Designing an antibody against a cold-shock domain protein

The target is a cold-shock domain (CSD) protein from a marine sediment metagenome. Its site combines strand and loop residues, several of them aromatic or basic, with an acidic tail.

Target sequence: MTELDNDRTGQILWFDPRKGIGFIGRDNGEKDLFVHWSNIDMDGFKTLKPGQIVSFDLGENHRGVQAVQVKIIKDVEDSEDEESKE

The starting antibody Fv: VH: QVQLQQSGPEVVKPGASVKMSCKASGYTLTIYEMHWVRQKPGQGLDWIGYILPAPSITDYDEKFKGKATLTSDTSTSTAYMELSSLRSEDTAVYYCARLSSSSEISIFLAYWGQGTLVTVSS VL: DIVMTQSPDSLAVSLGERVTMNCKSSQSLFFSNAGKNALAWYQQKPGQSPKLLIYWASTRASGVPDRFSGSGSGTDFTLTISSVQAEDVAVYYCQQLVDGDTFGGGTKLEIK

Modelled complex:
């Protein structure tokens, strides 16, 4: 359960799939962490959804700290819609 | 079953405002962007804007800024659009539409409501 | 703002003919975070809501017949119907999804 360090996990607060930017919320009042789509470790369309739980490393550049190597570790609960039956 | 049920037709006078609804069922409203599209009689589709209900992010096409206001009520799974200062050229069918839940196609409008006809006449 | 231009405005063909319609954007629709072009095609039959037909320029949506295909990249896109059927009578719209999600003006397909 604590296999992942809490310092390196968080929940997606929001993500704009067109601009490819969003923020990761961290427990207990830690600052929200910026994420850019280029730092999402996935195949295909690099996007996130509110409520997803992610793991990440901290990266730093001239603009400050951001999430890098972002991976989804828990998806949001399944939608009840019919499109998955296609 | 994803379903978008829009409110009934409106007949209003110039200068009035109208607030229409789009009730979502079969999914959690807060996860997906809800888009709004205008279609004037005999004309094409005009994208108005979208709302992502949590944390209530909106974006509008420039020509609808100040004209349309997008809101939602997550407790009733309902998205709303209010149109203000209506004129005769605002007579149109207004659609709500939702993105696909498929991760590969999540920016494309897969589900559409039946449309709400707004008629502006004196 | 990205302007979407469709051509022709309308066309009439015989059943079984091949139909090609075009969509041109004022800017590239290449979407870096997907590695694909953010363009969709919709079909709107008389009296109905639009229906998603093609996404990412060339991928058919679920349930769309094989006779529909999309192609193109950058700023120039094409929807092709290989053998037109009676139920294909509709207006077809392209839409860009890069910035502001604007639609083209539509191409109306009729049967002679």
């Amino acid at each position: 359960m604590t296999e992942l360090d809490n310092d390196r996990t968080g929940q997606i607060l929001w993500f704009d799939p067109r601009k490819g930017i969003g923020f990761i919320g961290r427990d207990n009042g830690e600052k929200d962490l910026f994420v850019h789509w280029s730092n999402i470790d996935m195949d295909g369309f690099k996007t996130l959804k509110p409520g997803q739980i992610v793991s990440f490393d901290l990266g730093e550049n001239h603009r400050g700290v951001q999430a890098v190597q972002v991976k989804i570790i828990k998806d949001v609960e399944d939608s009840e819609d019919e499109e998955s039956k296609e | 079953q994803v379903q978008l049920q829009q409110s009934g037709p409106e007949v209003v006078k110039p200068g009035a405002s109208v607030k229409m609804s789009c009730k979502a069922s079969g999914y959690t409203l807060t996860i997906y962007e809800m888009h709004w599209v205008r279609q004037k009689p005999g004309q094409g589709l005009d994208w108005i804007g979208y709302i992502l209900p949590a944390p209530s992010i909106t974006d509008y096409d420039e020509k609808f800024k100040g004209k349309a206001t997008l809101t939602s009520d997550t407790s009733t799974s309902t998205a709303y659009m209010e149109l203000s200062s209506l004129r005769s050229e605002d007579t149109a069918v207004y659609y709500c539409a939702r993105l696909s839940s498929s991760s590969e196609i999540s920016i494309f409008l897969a589900y559409w409501g039946q449309g709400t006809l707004v008629t502006v006449s004196s | 703002d990205i302007v979407m231009t469709q051509s022709p405005d309308s066309l009439a063909v015989s059943l079984g003919e091949r139909v090609t319609m075009n969509c041109k954007s004022s800017q590239s629709l290449f979407f870096s975070n997907a590695g694909k072009n953010a363009l969709a095609w919709y079909q709107q039959k008389p009296g109905q809501s639009p229906k998603l037909l093609i996404y990412w320029a060339s991928t058919r949506a679920s349930g769309v017949p094989d006779r529909f295909s999309g192609s193109g990249s950058g700023t120039d896109f094409t929807l092709t119907i290989s053998s037109v059927q009676a139920e294909d009578v509709a207006v077809y719209y392209c839409q860009q999804l890069v910035d502001g999600d604007t639609f083209g003006g539509g191409t109306k397909l009729e049967i002679k």

Binder residues carry HC or LC for the heavy or light chain, numbered sequentially along each; unmarked residues are the target's. Every structure and outcome here comes from computation, with a modelled interface standing in for an assay.

At the start, HC P55 and HC I57 lie against W14, while HC I107 and several LC residues gather around F45. HC E33 and LC D101 form salt bridges with R18.

What happens with two swaps, I to R at HC position 31 and S to A at LC position 32? The variant is predicted to bind better and becomes the running best. In the first heavy-chain loop, HC I31 only grazed K49, P50 and V76, and the arginine sits near the like charge of K49, hardly an obvious gain. LC A32 rests on W37 as the serine did. HC Y50 gains a hydrogen bond to D16, and LC N33 trades one to the P17 backbone for one to W37. Neither swap can be credited alone.

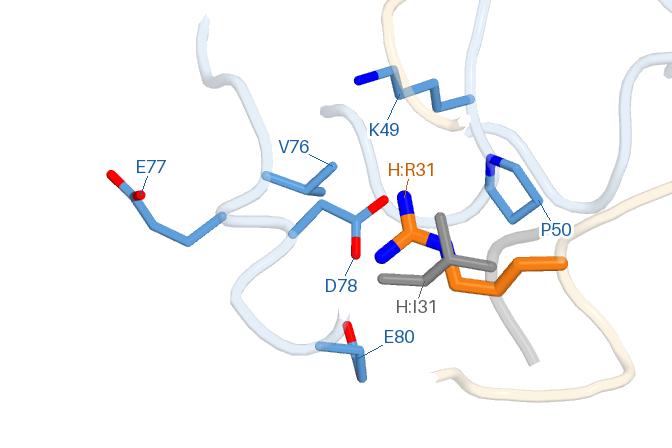
I to R at HC position 31 near K49, P50 and V76, with the old side chain gray, the new one orange and target residues blue. These views use one predicted model apiece and draw its polar contacts as dashes; the text counts only contacts that most of the models share.

How about E to Y at HC position 33 with I to T at HC position 107? This is a poorer predicted binder. The glutamate paired with R18, though close to the like-charged D16, and the isoleucine, in the third heavy-chain loop, covered P17, R18 and F45. Giving up both a charge and a nonpolar surface may be costly, but the modelled pose is too uncertain to show new contacts.

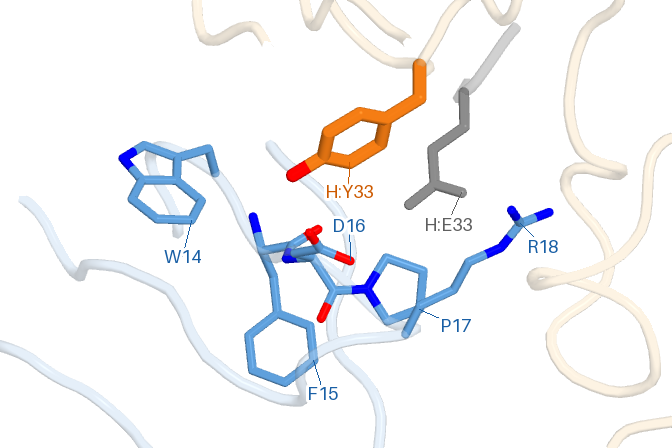
E to Y at HC position 33, beside D16, P17 and R18.

What does N to A at position 33, in the first LC loop, do? It is expected to enhance affinity and is carried forward. The hydrogen bond to W37 disappears, but alanine keeps the packing on W37 and F45 and the backbone hydrogen bond with K46. A small nonpolar group may suit these rings better than an amide that must shed water.

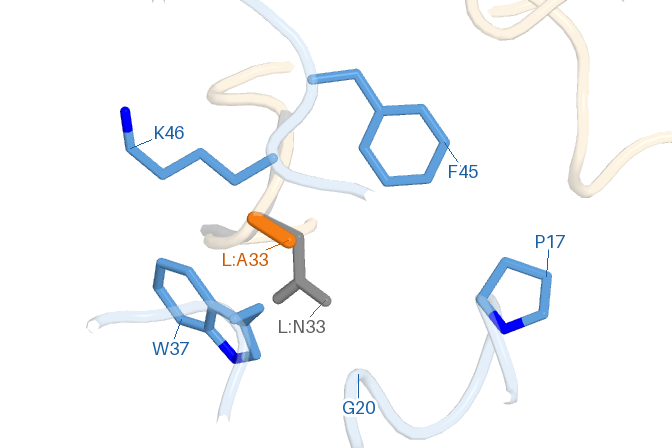
N to A at LC position 33, among W37, F45 and K46.

And Y to N at HC position 32? The swap is predicted to be advantageous, giving a new running best. Tyrosine lay against D78 and hydrogen-bonded to it, whereas asparagine makes no lasting contact. The contacts do not explain the gain.

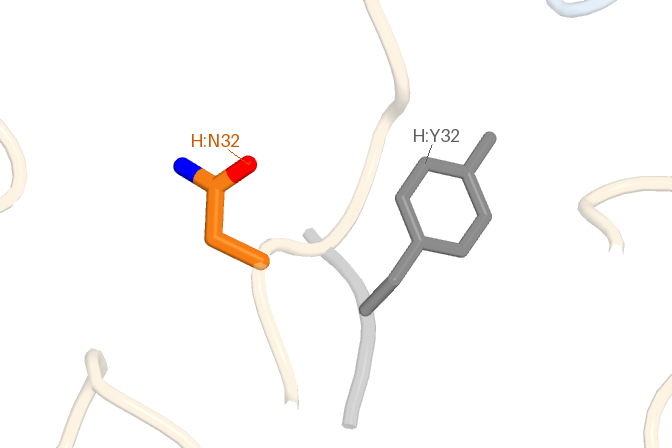
Y to N at HC position 32, with the old binder laid onto the new pose and no target residue close enough to draw.

What of P to A at position 55, in the second HC loop? It is predicted to be tolerated, with little change, and the running best stands. Both small side chains rest on W14, so the proline ring seems dispensable.

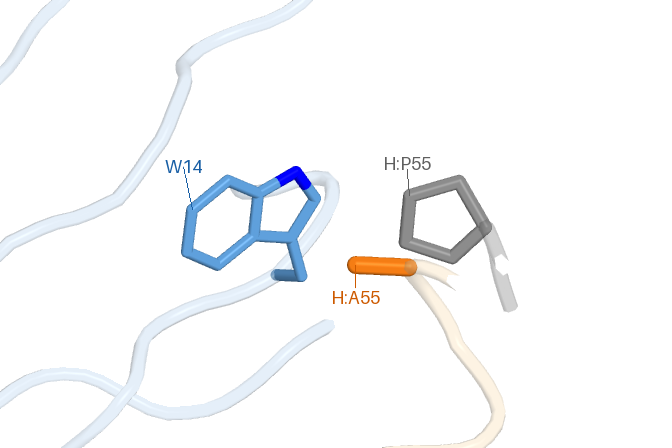
P to A at HC position 55, next to W14.

How does T to R at HC position 30 fare with F to H at LC position 31? The pair is predicted to diminish binding. Threonine only brushed P50, and arginine finds no steady partner. Phenylalanine packed against R18 and F45; histidine keeps F45 but hydrogen-bonds to the backbone of P17 and R18. The pose shifts, and HC E33 gains a salt bridge with R18, while HC I107 loses its hold on R18 and HC Y50 its bond to D16. Either swap could be responsible.

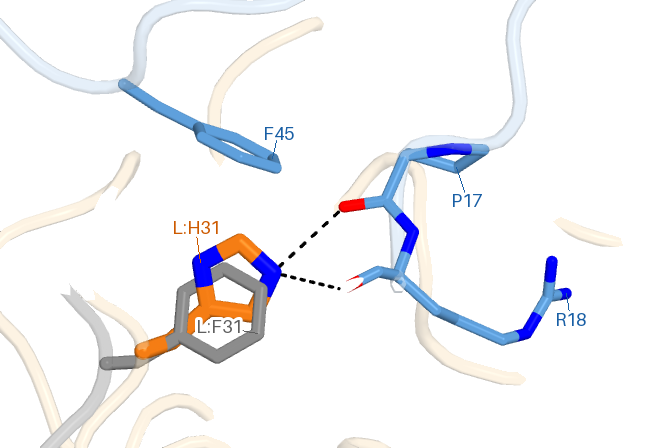
F to H at LC position 31, with P17, R18 and F45.

Now take three HC swaps: what follows from L to I at position 29, R to Y at position 31 and S to D at position 106? The variant is predicted to bind far worse. HC position 29 has no steady contact either way. The arginine had settled against P50, which tyrosine only skims, and aspartate brings a charge to the fringe of F45, T47 and K49. The pose moves, again separating HC Y50 from D16 and HC I107 from R18, but no single swap can be blamed.

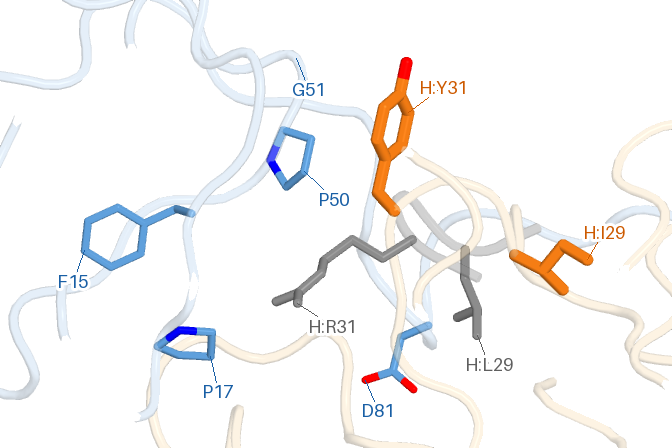
R to Y at HC position 31 and L to I at HC position 29, with P17, P50 and G51 among the target residues shown.

What about D to P at position 101, in the third LC loop? This is predicted to be damaging. Proline touches R18 but cannot replace the aspartate's salt bridge, and R18 also loses a backbone hydrogen bond from HC I107 and packing from LC L97. The charge pair probably helps hold this arginine in place.

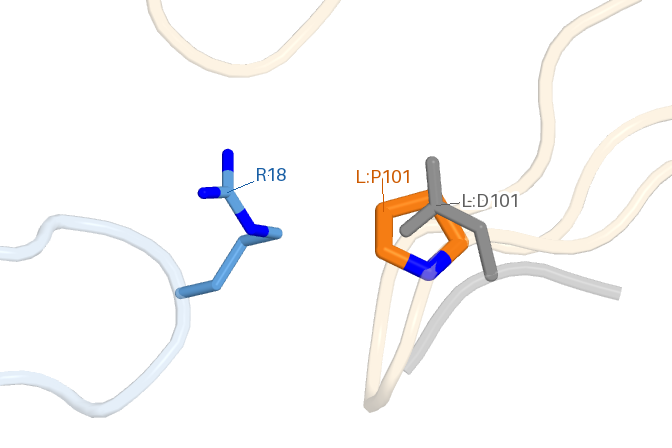
D to P at LC position 101, beside R18.

Where does F to L at LC position 31 lead? It is expected to reduce affinity. Leucine still meets R18 and F45, but the pose shifts. HC Y50 lets go of D16 and HC I107 of R18, despite new contacts from HC R31 to V76 and HC E33 to R18. A flat ring may fit here better than a branched chain.

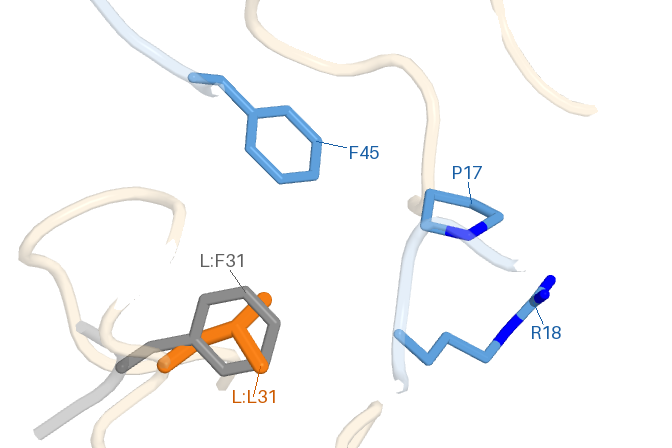
F to L at LC position 31, with P17, R18 and F45.

And F to Y at the same LC position 31? It is a poorer predicted binder. Like histidine, tyrosine keeps F45 but exchanges packing on R18 for hydrogen bonds to the backbone of P17 and R18. Together, the three replacements suggest that this spot favors a ring with no polar group.

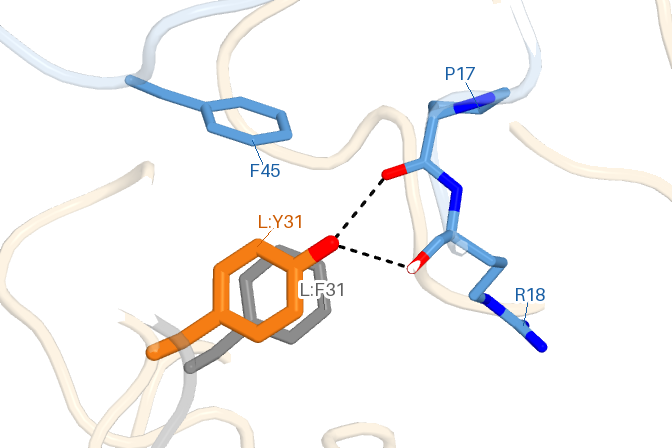
F to Y at LC position 31, with P17, R18 and F45.

What comes of I to F at HC position 107? The swap is predicted to be severely damaging. Phenylalanine keeps the contacts with R18 and F45 but loses P17. HC E33 and HC Y50 gain contacts with R18 as LC L97 loses its own, suggesting that the larger ring disturbs a close fit.

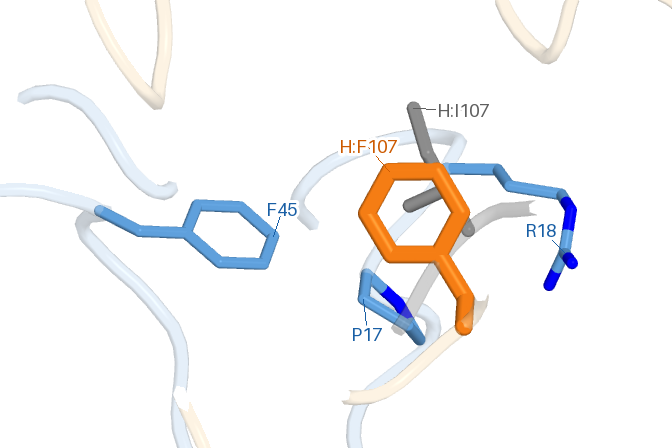
I to F at HC position 107, among P17, R18 and F45.

What if I to F at HC position 107 comes with T to S at HC position 30? This variant also is predicted to bind far worse. Serine drops threonine's faint contact with P50. Phenylalanine again misses P17, and in a shifted pose its backbone bond to R18 goes too. Since that swap did comparable harm alone, it is the likely cause.

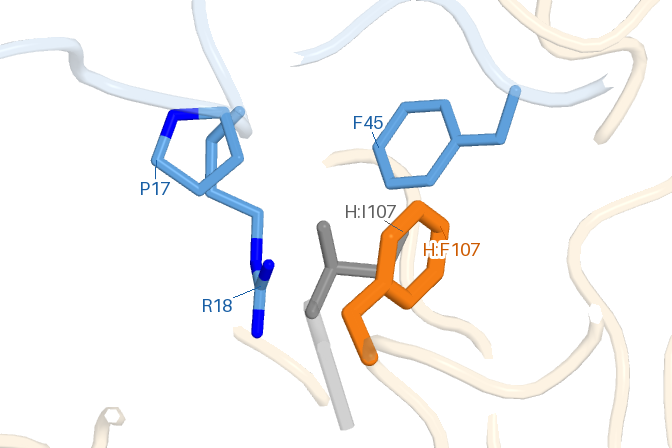
I to F at HC position 107 in the two-swap variant, with P17, R18 and F45.

How does P to L at HC position 55 compare? It is expected to reduce affinity sharply. Leucine still lies on W14, but backbone hydrogen bonds from HC S101 to K49 and HC I107 to R18 vanish. As alanine was tolerated, the extra bulk probably unsettles the wider interface.

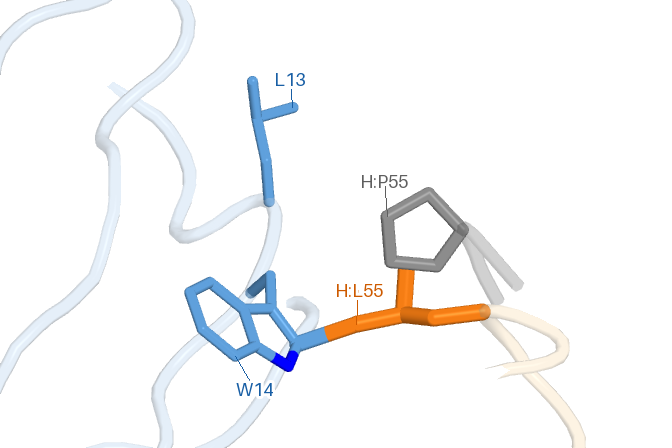
P to L at HC position 55, beside L13 and W14.

What about T to Q at HC position 28? Predicted binding is about the same, so the swap is not kept. Neither side chain holds a steady contact here, and the loss of LC L97 packing on R18 appears to matter little.

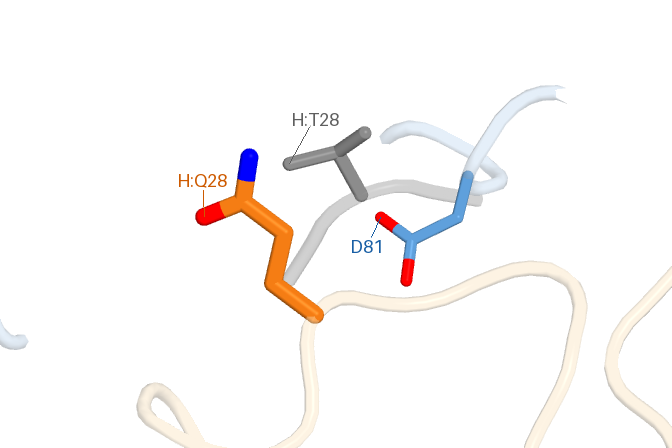
T to Q at HC position 28, with the old binder laid onto the new pose and D81 drawn.

What happens when the HC takes N to W at position 32, E to D at position 33 and P to A at position 55? The combination is predicted to boost binding and becomes the running best. The asparagine and glutamate had no steady contacts at this stage. Now tryptophan lies against K49, and aspartate touches P17, although near the like charge of D16. Alanine stays on W14. HC R31 gains packing on V76 and HC Y50 on D16 and R18, while HC S101 loses its bond to K49. Alanine alone was neutral, which points toward the other swaps without separating them.

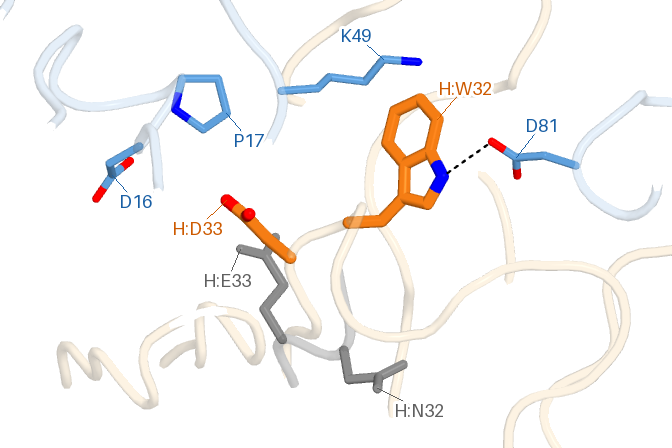
E to D at HC position 33 and N to W at HC position 32, with D16, P17 and K49.

And I to V at HC position 107? The variant is predicted to bind worse. Valine keeps P17 and F45 and adds a backbone hydrogen bond to R18, but HC I105 loses its packing on K49. With phenylalanine also unfavorable, this spot seems to need isoleucine's size and shape.

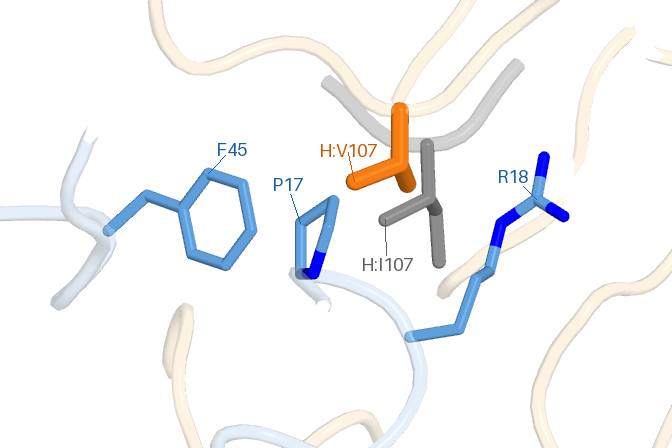
I to V at HC position 107, among P17, R18 and F45.

What does I to L at position 57, in the second HC loop, change? It is predicted to be tolerated, with no clear gain, and is not kept. Both isomers cover W14, and although HC D33 slips off P17, the branching seems unimportant.

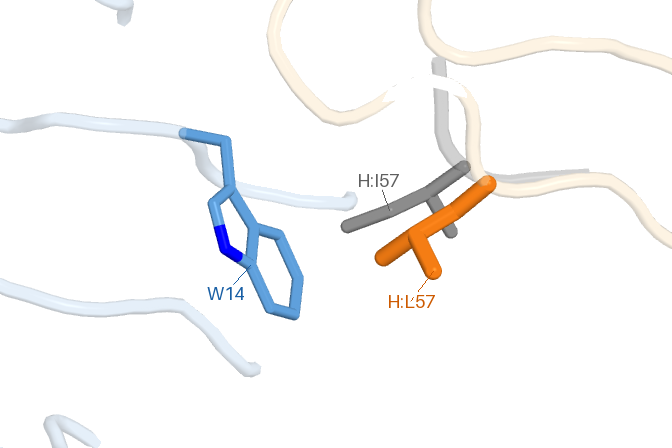
I to L at HC position 57, next to W14.

The best design overall has HC R31, W32, D33 and A55, with LC A32 and A33. It is a far better predicted binder than the start, though its modelled interface is only moderately certain.

Its sequence: VH: QVQLQQSGPEVVKPGASVKMSCKASGYTLTRWDMHWVRQKPGQGLDWIGYILPAASITDYDEKFKGKATLTSDTSTSTAYMELSSLRSEDTAVYYCARLSSSSEISIFLAYWGQGTLVTVSS VL: DIVMTQSPDSLAVSLGERVTMNCKSSQSLFFAAAGKNALAWYQQKPGQSPKLLIYWASTRASGVPDRFSGSGSGTDFTLTISSVQAEDVAVYYCQQLVDGDTFGGGTKLEIK

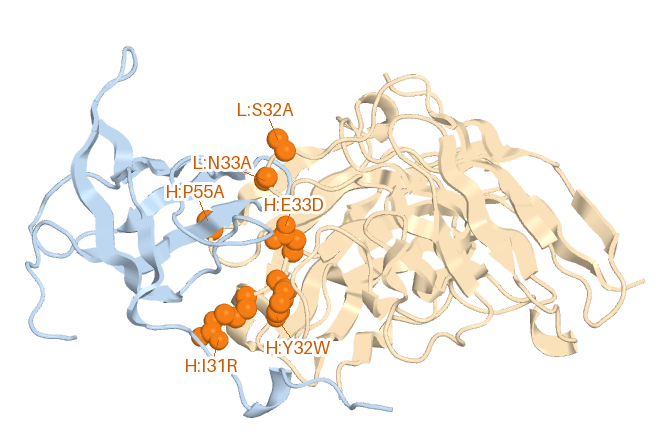
The whole final complex, with the target pale blue, the binder pale orange and side chains that differ from the start as orange spheres.

So what does this target want? The predictions favor close nonpolar packing around P17, R18 and F45, with isoleucine at HC position 107 and phenylalanine at LC position 31, plus aspartate at LC position 101 to pair with R18. They favor alanine at LC position 33 against W37 and F45. Over W14, they accept proline or alanine at HC position 55 and isoleucine or leucine at HC position 57. HC R31, W32 and D33 and LC A32 belong to favorable combinations, but their separate contributions are unknown.

The predictions argue against bulk at HC position 55, resizing HC I107, a polar ring or leucine in place of LC F31, and trading the LC D101 salt bridge for proline. Here, an added hydrogen bond is no sure sign of better predicted binding.